# Minibinder design against a putative Spirosomataceae antitoxin

An arginine in a target loop marks one end of this binding site, offering a positive charge and a long side chain to pack against. Beside it lies a hydrophobic patch edged by charged residues. The target is a putative toxin-antitoxin system antitoxin component (TIGR02293 family) from Spirosomataceae, possibly a single domain of it. All structures and outcomes here are model predictions, untested by experiment.

Target sequence: MKQPIVLTRLQNPLDLIELSRKGLSRAAVDLVAKKLSLSDREMARILNISERTFHRYTPDTQLDTSSTERLLKLMLLYQHGEEVFANLEDFKPWMRQSMRIFGDKSALDLLDTVTGFEWVDNVLSRIEFGTYS

Starting binder, 92 residues: SVEEDSRALIRANIAMFMALMELELTQDEVHAAGGDQEKLAAAKRRAVEALDKLADVVADFRSRRPDTPLTPHSERLIKNVRDRAAEILTRQ

Computed backbone of the complex, before any changes:
């Protein structure tokens, strides 16, 4: 429990790639989902795993490279949002709010695609510069 | 506390900027509408809603943090929201 700098290291692209290829467990998904207040259905959609397959995983099941990368990107996105909002609990409702900028969907609804991850993060950056600059 | 003041100011500034982004989207829609009077009327209603939201954000901040002044950046956001809303509201 001594090394919270793991997320800082994940911002290095080579480390992110390497960890994605190593894989993370189904148990790691549950820890992230609990911290971020995401349901199994939401998490399965973000990881691009059918809900049926997701529920069949055991705690030791390793995610494939693509699903691991999505989990890591999700963690980084919420870290960015927490930094912008200065509070994770203020950021979580923003991710669920339906917005016209997101086509009357929530930011969370867009995270089933790489483009959606990038778009949401770009909006966070715009907010960051518009409120701090 | 200083941390509570900072978070309240950040929350207010984010809400102000979101109102500005909403108005920018609304203005883009008006430009694309090519004179459609129903879409212009809807845009004007959204501009009024954005100004009402801005007023609520400012009032809530002042109520919660009465001894903390808005910063020059916050004042600039307020001006930008008001100016953009005025551009939409005066359009014909």
């Amino acid at each position: 429990m001594k090394q919270p700098i793991v997320l800082t290291r994940l911002q290095n692209p080579l480390d992110l790639i390497e960890l994605s290829r190593k894989g993370l467990s189904r148990a790691a998904v549950d820890l992230v989902a609990k911290k971020l207040s995401l349901s199994d259905r939401e998490m399965a959609r973000i990881l691009n795993i059918s809900e049926r397959t997701f529920h069949r995983y055991t705690p030791d099941t390793q995610l494939d490279t693509s699903s691991t990368e999505r989990l890591l990107k999700l963690m980084l996105l919420y870290q960015h949002g927490e930094e912008v909002f200065a509070n994770l609990e203020d950021f979580k409702p923003w991710m669920r709010q339906s917005m016209r900028i997101f086509g009357d969907k929530s930011a969370l609804d867009l995270l089933d695609t790489v483009t959606g991850f990038e778009w949401v993060d770009n909006v966070l950056s715009r907010i960051e510069f518009g409120t701090y600059s | 506390s200083v941390e509570e003041d900072s978070r309240a100011l950040i929350r207010a500034n984010i809400a102000m900027f979101m109102a500005l982004m909403e108005l920018e989207l609304t203005q883009d829609e008006v430009h694309a509408a090519g004179g459609d009077q129903e879409k212009l009327a809807a845009a004007k209603r959204r501009a009024v809603e954005a100004l009402d939201k801005l007023a609520d954000v400012v009032a809530d901040f002042r109520s919660r943090r009465p001894d903390t002044p808005l910063t020059p950046h916050s004042e600039r956001l307020i001006k930008n929201v008001r100016d953009r809303a005025a551009e939409i509201l005066t359009r014909q």

The binder's first helix lays Ile10, Ile14, Phe17 and Met18 across the patch, which includes target Phe85 and Ile127. Binder Glu22, Thr26 and Glu29 meet the loop arginine, Arg100, and binder Arg11 pairs with target Asp90. Each step mutates the reference, the best binder so far.

Step 1. Phe17 to Trp with Arg76 to Leu is predicted to bind much worse. Phe17 lies against target Arg126, Ile127 and Gly130, while Arg76 only grazes target Ser133. The larger indole may fit poorly, but the variant has no reliable pose, and the two mutations cannot be separated.

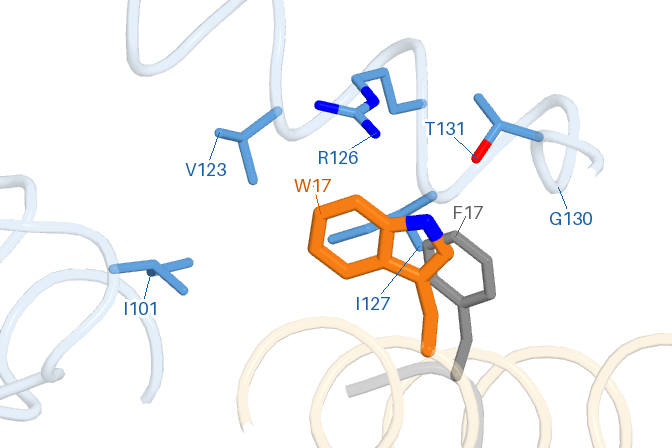
Phe17 to Trp near target Arg126, Ile127 and Gly130, with the old side chain gray, the new one orange and target residues blue. The close-ups each come from a single predicted structure, whose polar contacts are dashed; only those that persist from model to model count as bonds in the text.

Step 2. Phe17 to Met with His73 to Gly is predicted to be beneficial. Met17 keeps only the contact with target Ile127, and Gly73 gives up the histidine's hydrogen bonds to the target's C-terminal backbone. Possibly in compensation, binder Met21 settles against target Arg126 and Ile127, and binder Arg76 hydrogen-bonds to the backbone of target Ser133. This becomes the reference.

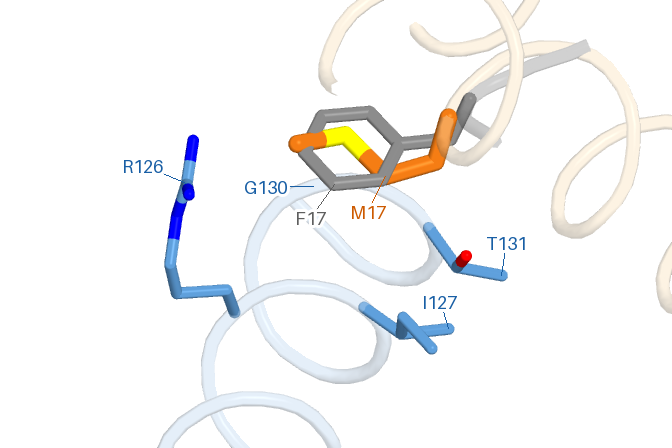
Phe17 to Met beside target Arg126, Ile127 and Gly130.

Step 3. With Met17 to Phe and Phe61 to Tyr, the design is predicted to bind worse. The ring at 17 regains target Arg126 and Gly130, but binder Met18 loses target Met99 and binder Arg76 loses its hydrogen bond. Position 61, in the second helix, makes no steady target contact either way, so any effect there is probably indirect.

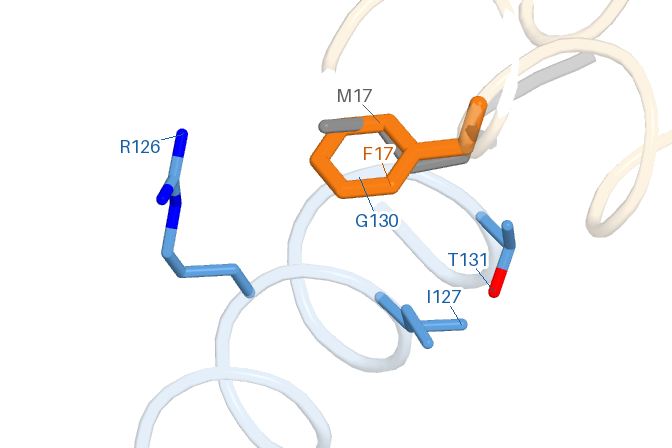
Met17 to Phe beside target Arg126, Ile127 and Gly130.

Step 4. Met17 to Glu plus Gly73 to Ala is predicted to be deleterious. Glu17 still touches target Ile127 and adds a salt bridge to target Arg126, while Ala73, like glycine, stays off the target. Stripping water from a carboxylate beside the hydrophobic patch may cost more than the bridge returns, though neither mutation is tested alone.

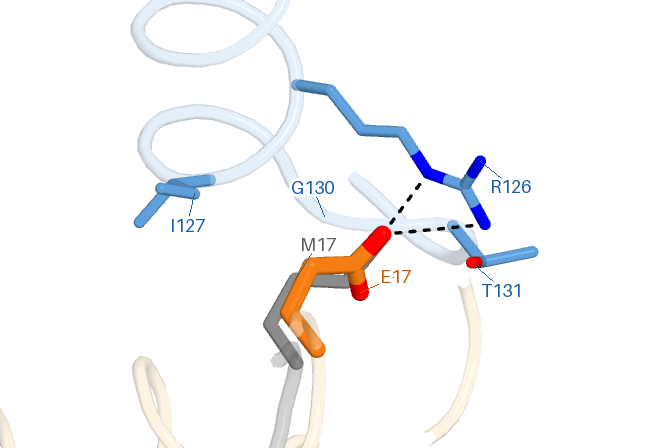
Met17 to Glu beside target Arg126 and Ile127.

Step 5. Arg46 to Tyr and Gly73 to His give a design predicted to bind better. Tyr46, in the second helix, rests on target Arg100 as the arginine did, without setting two positive charges together. His73 restores hydrogen bonds to the backbone of target Gly130, Thr131 and Ser133. Either could explain the gain, and both carry forward.

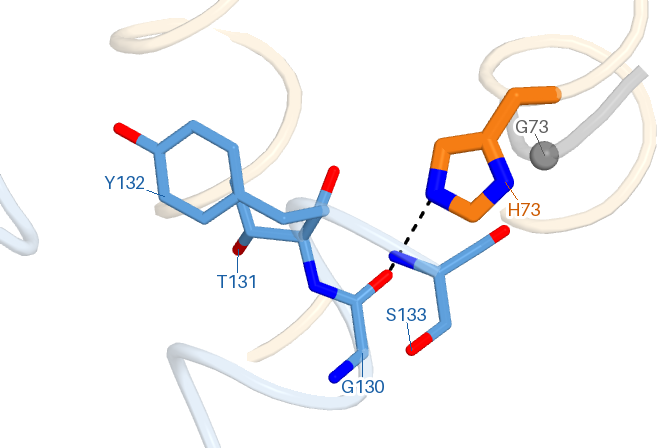
Gly73 to His beside target Gly130, Thr131 and Ser133.

Step 6. Val2 to Ala is predicted to be neutral. Neither side chain has a steady target contact from the tip of the first helix, and the reference keeps valine.

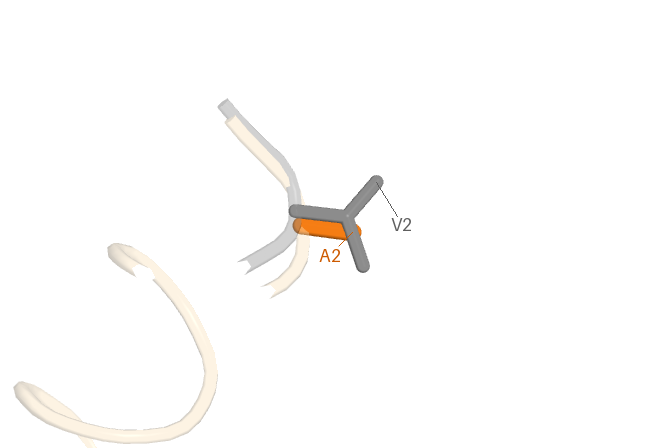
Val2 to Ala, with no target residue close enough to draw.

Step 7. Changing Asp28 to Lys is predicted to be beneficial. Neither residue steadily touches the target, and binder Glu22 even loses its packing and salt bridge with target Arg100, so the contacts do not explain the gain. Lys28 joins the reference.

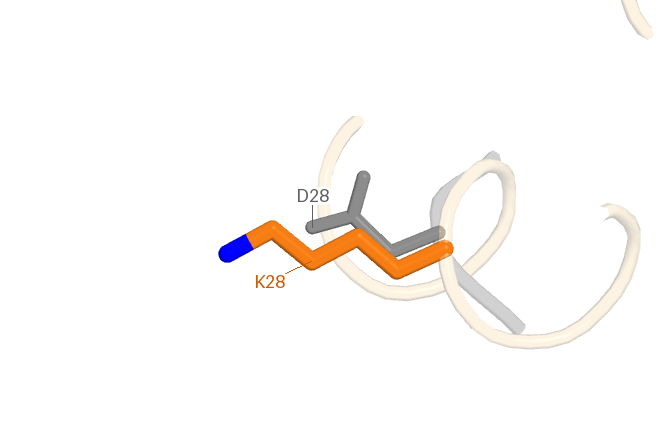
Asp28 to Lys, with no target residue in drawing range.

Step 8. Ile14 to Leu together with Met17 to Lys is predicted to bind much worse. Leu14 keeps target Phe85 and Ile127 but loses Thr131. Where Met17 touched target Gly130, Lys17 lies against Ile127 and Tyr132 and hydrogen-bonds to the Ile127 backbone. Altered branching at 14 and a positive charge near target Arg126 are both plausible causes.

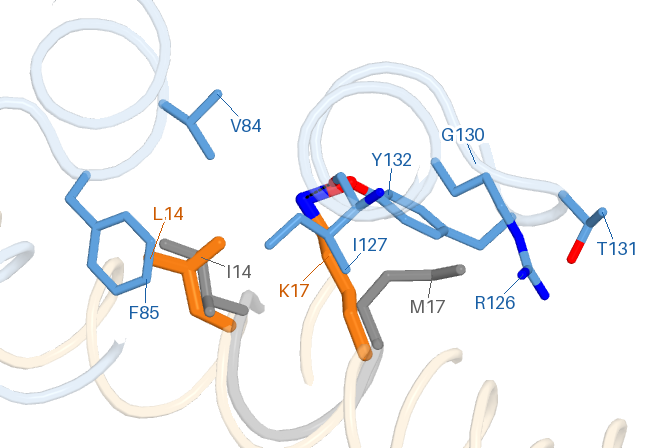
Ile14 to Leu and Met17 to Lys near target Phe85, Ile127 and Tyr132.

Step 9. The pair Ile14 to Phe and Thr26 to Asp is predicted to be strongly deleterious. Phe14 reaches target Trp94 but loses Thr131, and Asp26 turns a hydrogen bond with target Arg100 into a salt bridge. Meanwhile, binder Met18 leaves Trp94, and binder Arg11 and Glu29 lose their salt bridges. The bulky ring may be displacing its neighbors, although Asp26 could contribute.

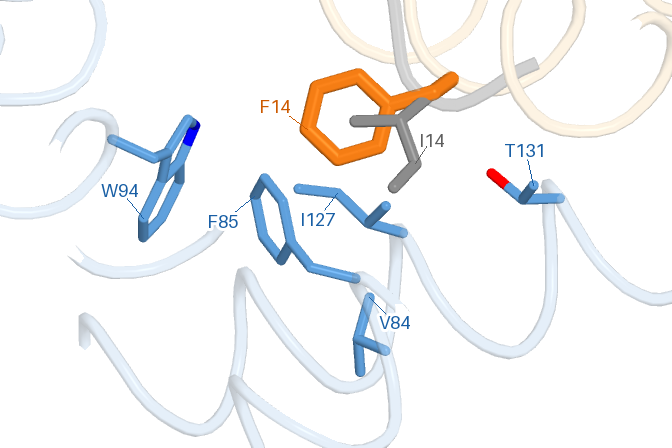
Ile14 to Phe near target Phe85, Trp94 and Ile127.

Step 10. Arg11 to Met, on its own, is predicted to bind worse. Methionine lies against target Phe85 and Asp90 but cannot form the salt bridge to Asp90. Binder Arg7 takes up that pairing, apparently without making good the loss.

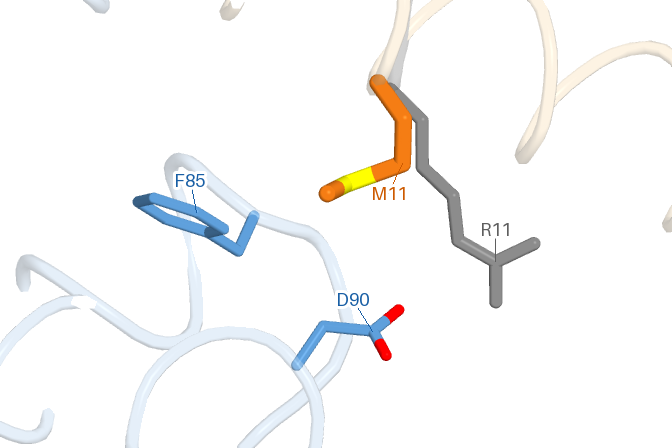
Arg11 to Met beside target Phe85 and Asp90.

Step 11. Asn13 to Gln, Glu22 to Asp, Glu24 to Thr and Arg76 to Lys are together predicted to be strongly deleterious. Thr24 forfeits a salt bridge to target Arg126, Gln13 only brushes target Thr131, and Lys76 loses a faint contact with target Ser133. Asp22 gains hydrogen bonds to the backbone of target Arg100 and Ile101. The lost bridge is one candidate cause among several.

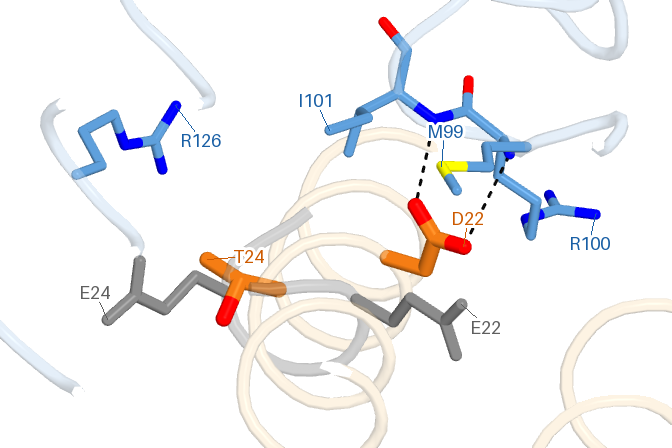
Glu22 to Asp and Glu24 to Thr near target Arg100, Ile101 and Arg126.

Step 12. A variant with Ile14 to Val and Glu29 to Arg is predicted to bind much worse. The shorter Val14 keeps target Phe85 and Ile127 but no longer reaches Thr131. Arg29 replaces a salt bridge to target Arg100 with a like charge. Thinner packing and repulsion may both contribute.

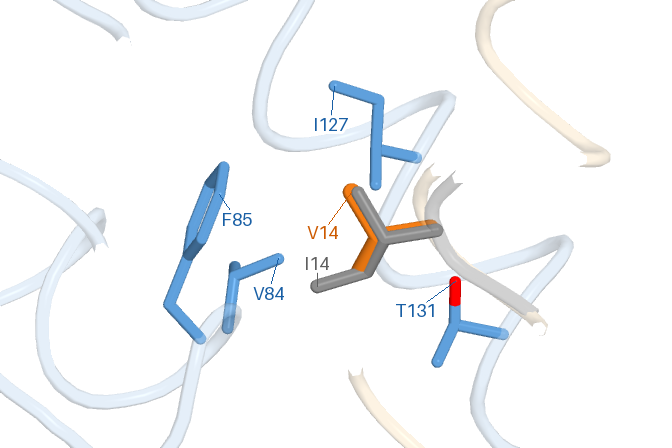
Ile14 to Val near target Phe85, Ile127 and Thr131.

Step 13. Combining Asn13 to Leu, Met17 to Phe, Met21 to Ala and Arg84 to Lys is predicted to bind better. The pose shifts, and Phe17 covers target Arg126 and Ile127 as Ala21 vacates methionine's place against target Val123 and Arg126. Leu13 leaves target Thr131, which binder Lys84 now meets from the third helix. Binder Arg7 gains target Asn87 and Asp90. The small alanine may allow the new fit, but no mutation is isolated. All four enter the reference.

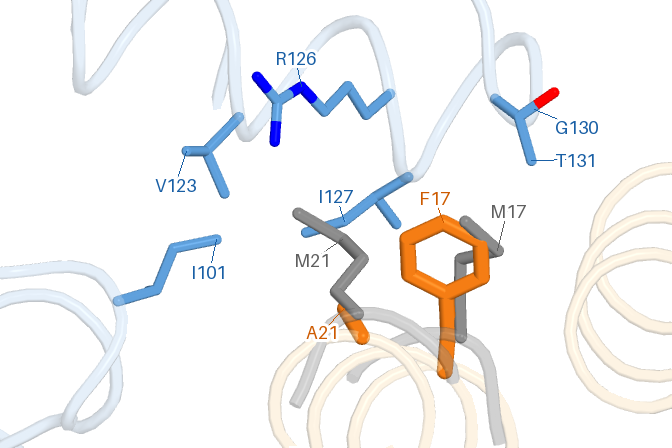
Met17 to Phe and Met21 to Ala near target Val123, Arg126 and Ile127.

Step 14. Phe17 to Tyr, Leu25 to Val, Asn80 to Tyr and Lys84 to Arg are jointly predicted to be strongly deleterious. No dependable pose emerges. In the reference, Leu25 touches target Ile101, Lys84 touches target Thr131, and Asn80 hydrogen-bonds to the backbone of target Ile127 and Glu128. A ring at 80 or an added hydroxyl at 17 may not fit this close-packed region.

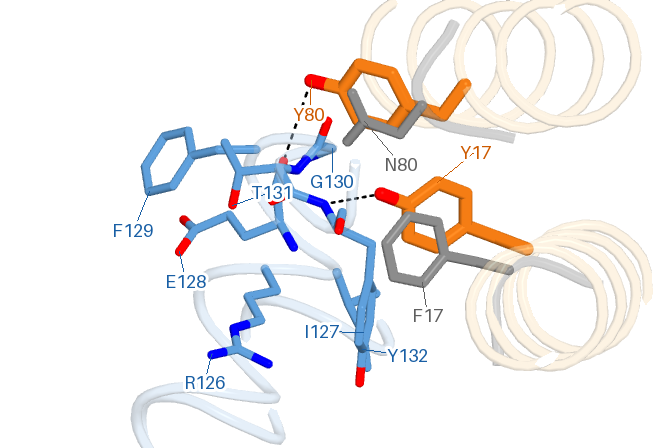
Asn80 to Tyr and Phe17 to Tyr near target Ile127, Glu128 and Gly130.

Step 15. Two charge reversals, Arg7 to Glu and Glu87 to Arg, are predicted to bind much worse. In the reference, Arg7 engages target Asn87 and Asp90, and binder Glu87 hydrogen-bonds to target Thr131. Glu7 would presumably repel Asp90, but the variant's placement is too uncertain to tell.

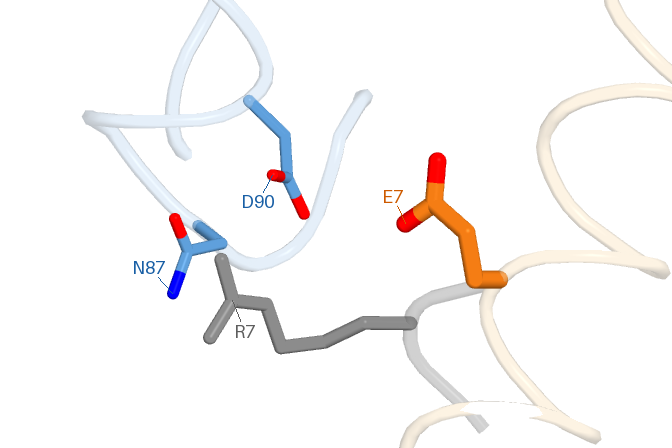
Arg7 to Glu near target Asn87 and Asp90, with the variant laid onto the earlier pose.

Step 16. Arg7 to Tyr with Glu22 to Lys is predicted to be strongly deleterious. The binder takes a different pose, with Tyr7 on target Leu31, Val32 and Lys35, and Lys22 on target Asp15. Tyrosine cannot salt-bridge to target Asp90, and lysine brings a positive charge where Glu22 held the target's Arg100 loop, so both ends of the original interface probably suffer.

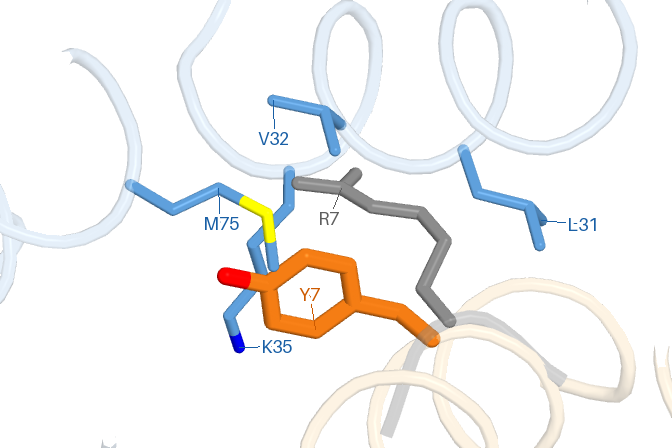
Arg7 to Tyr near target Leu31, Val32 and Lys35, with the old binder laid onto the new pose.

Step 17. The single mutation Phe17 to Leu is predicted to bind much worse. The variant cannot be placed with confidence. Since phenylalanine spans target Arg126 and Ile127, this pose seems to need the ring's reach or flat shape as well as its hydrophobicity.

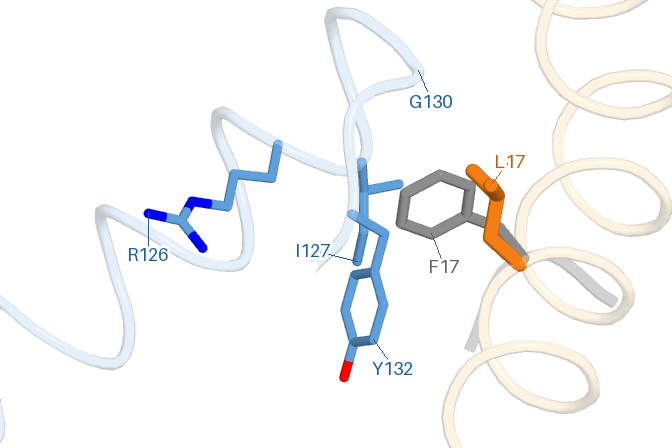
Phe17 to Leu near target Arg126, Ile127 and Gly130.

The best design overall comes from step 13. It has a confidently modelled interface and is predicted to bind much better than the start. Its net mutations are Asn13 to Leu, Met21 to Ala, Asp28 to Lys, Arg46 to Tyr and Arg84 to Lys.

Final sequence: SVEEDSRALIRALIAMFMALAELELTQKEVHAAGGDQEKLAAAKRYAVEALDKLADVVADFRSRRPDTPLTPHSERLIKNVRDKAAEILTRQ

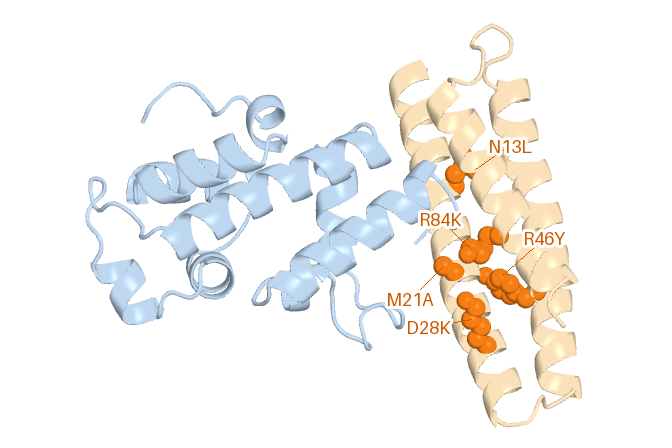
The final complex, target pale blue and binder pale orange, with side chains that differ from the start as orange spheres.

For this target, the predictions favor a hydrophobic stripe of binder Ile10, Ile14, Phe17 and Met18 over target Val84, Phe85, Trp94, Val123 and Ile127. They favor isoleucine at 14, although its replacements are always tested with another mutation. At 17, methionine serves in earlier references, while the final pose prefers phenylalanine, with a small residue at 21.

Around the stripe, the predictions favor binder arginines at 7 and 11 for target Asp90, and Glu22, Thr26 and Glu29 for the target's Arg100 loop. In the third helix, binder His73 and Asn80 supply hydrogen bonds to target backbone, and binder Lys84 and Glu87 meet target Thr131. The clearest mutations to avoid are leucine at 17 and methionine at 11. Combined mutations also argue against a charge at 17 and like charges facing target Asp90 or Arg100.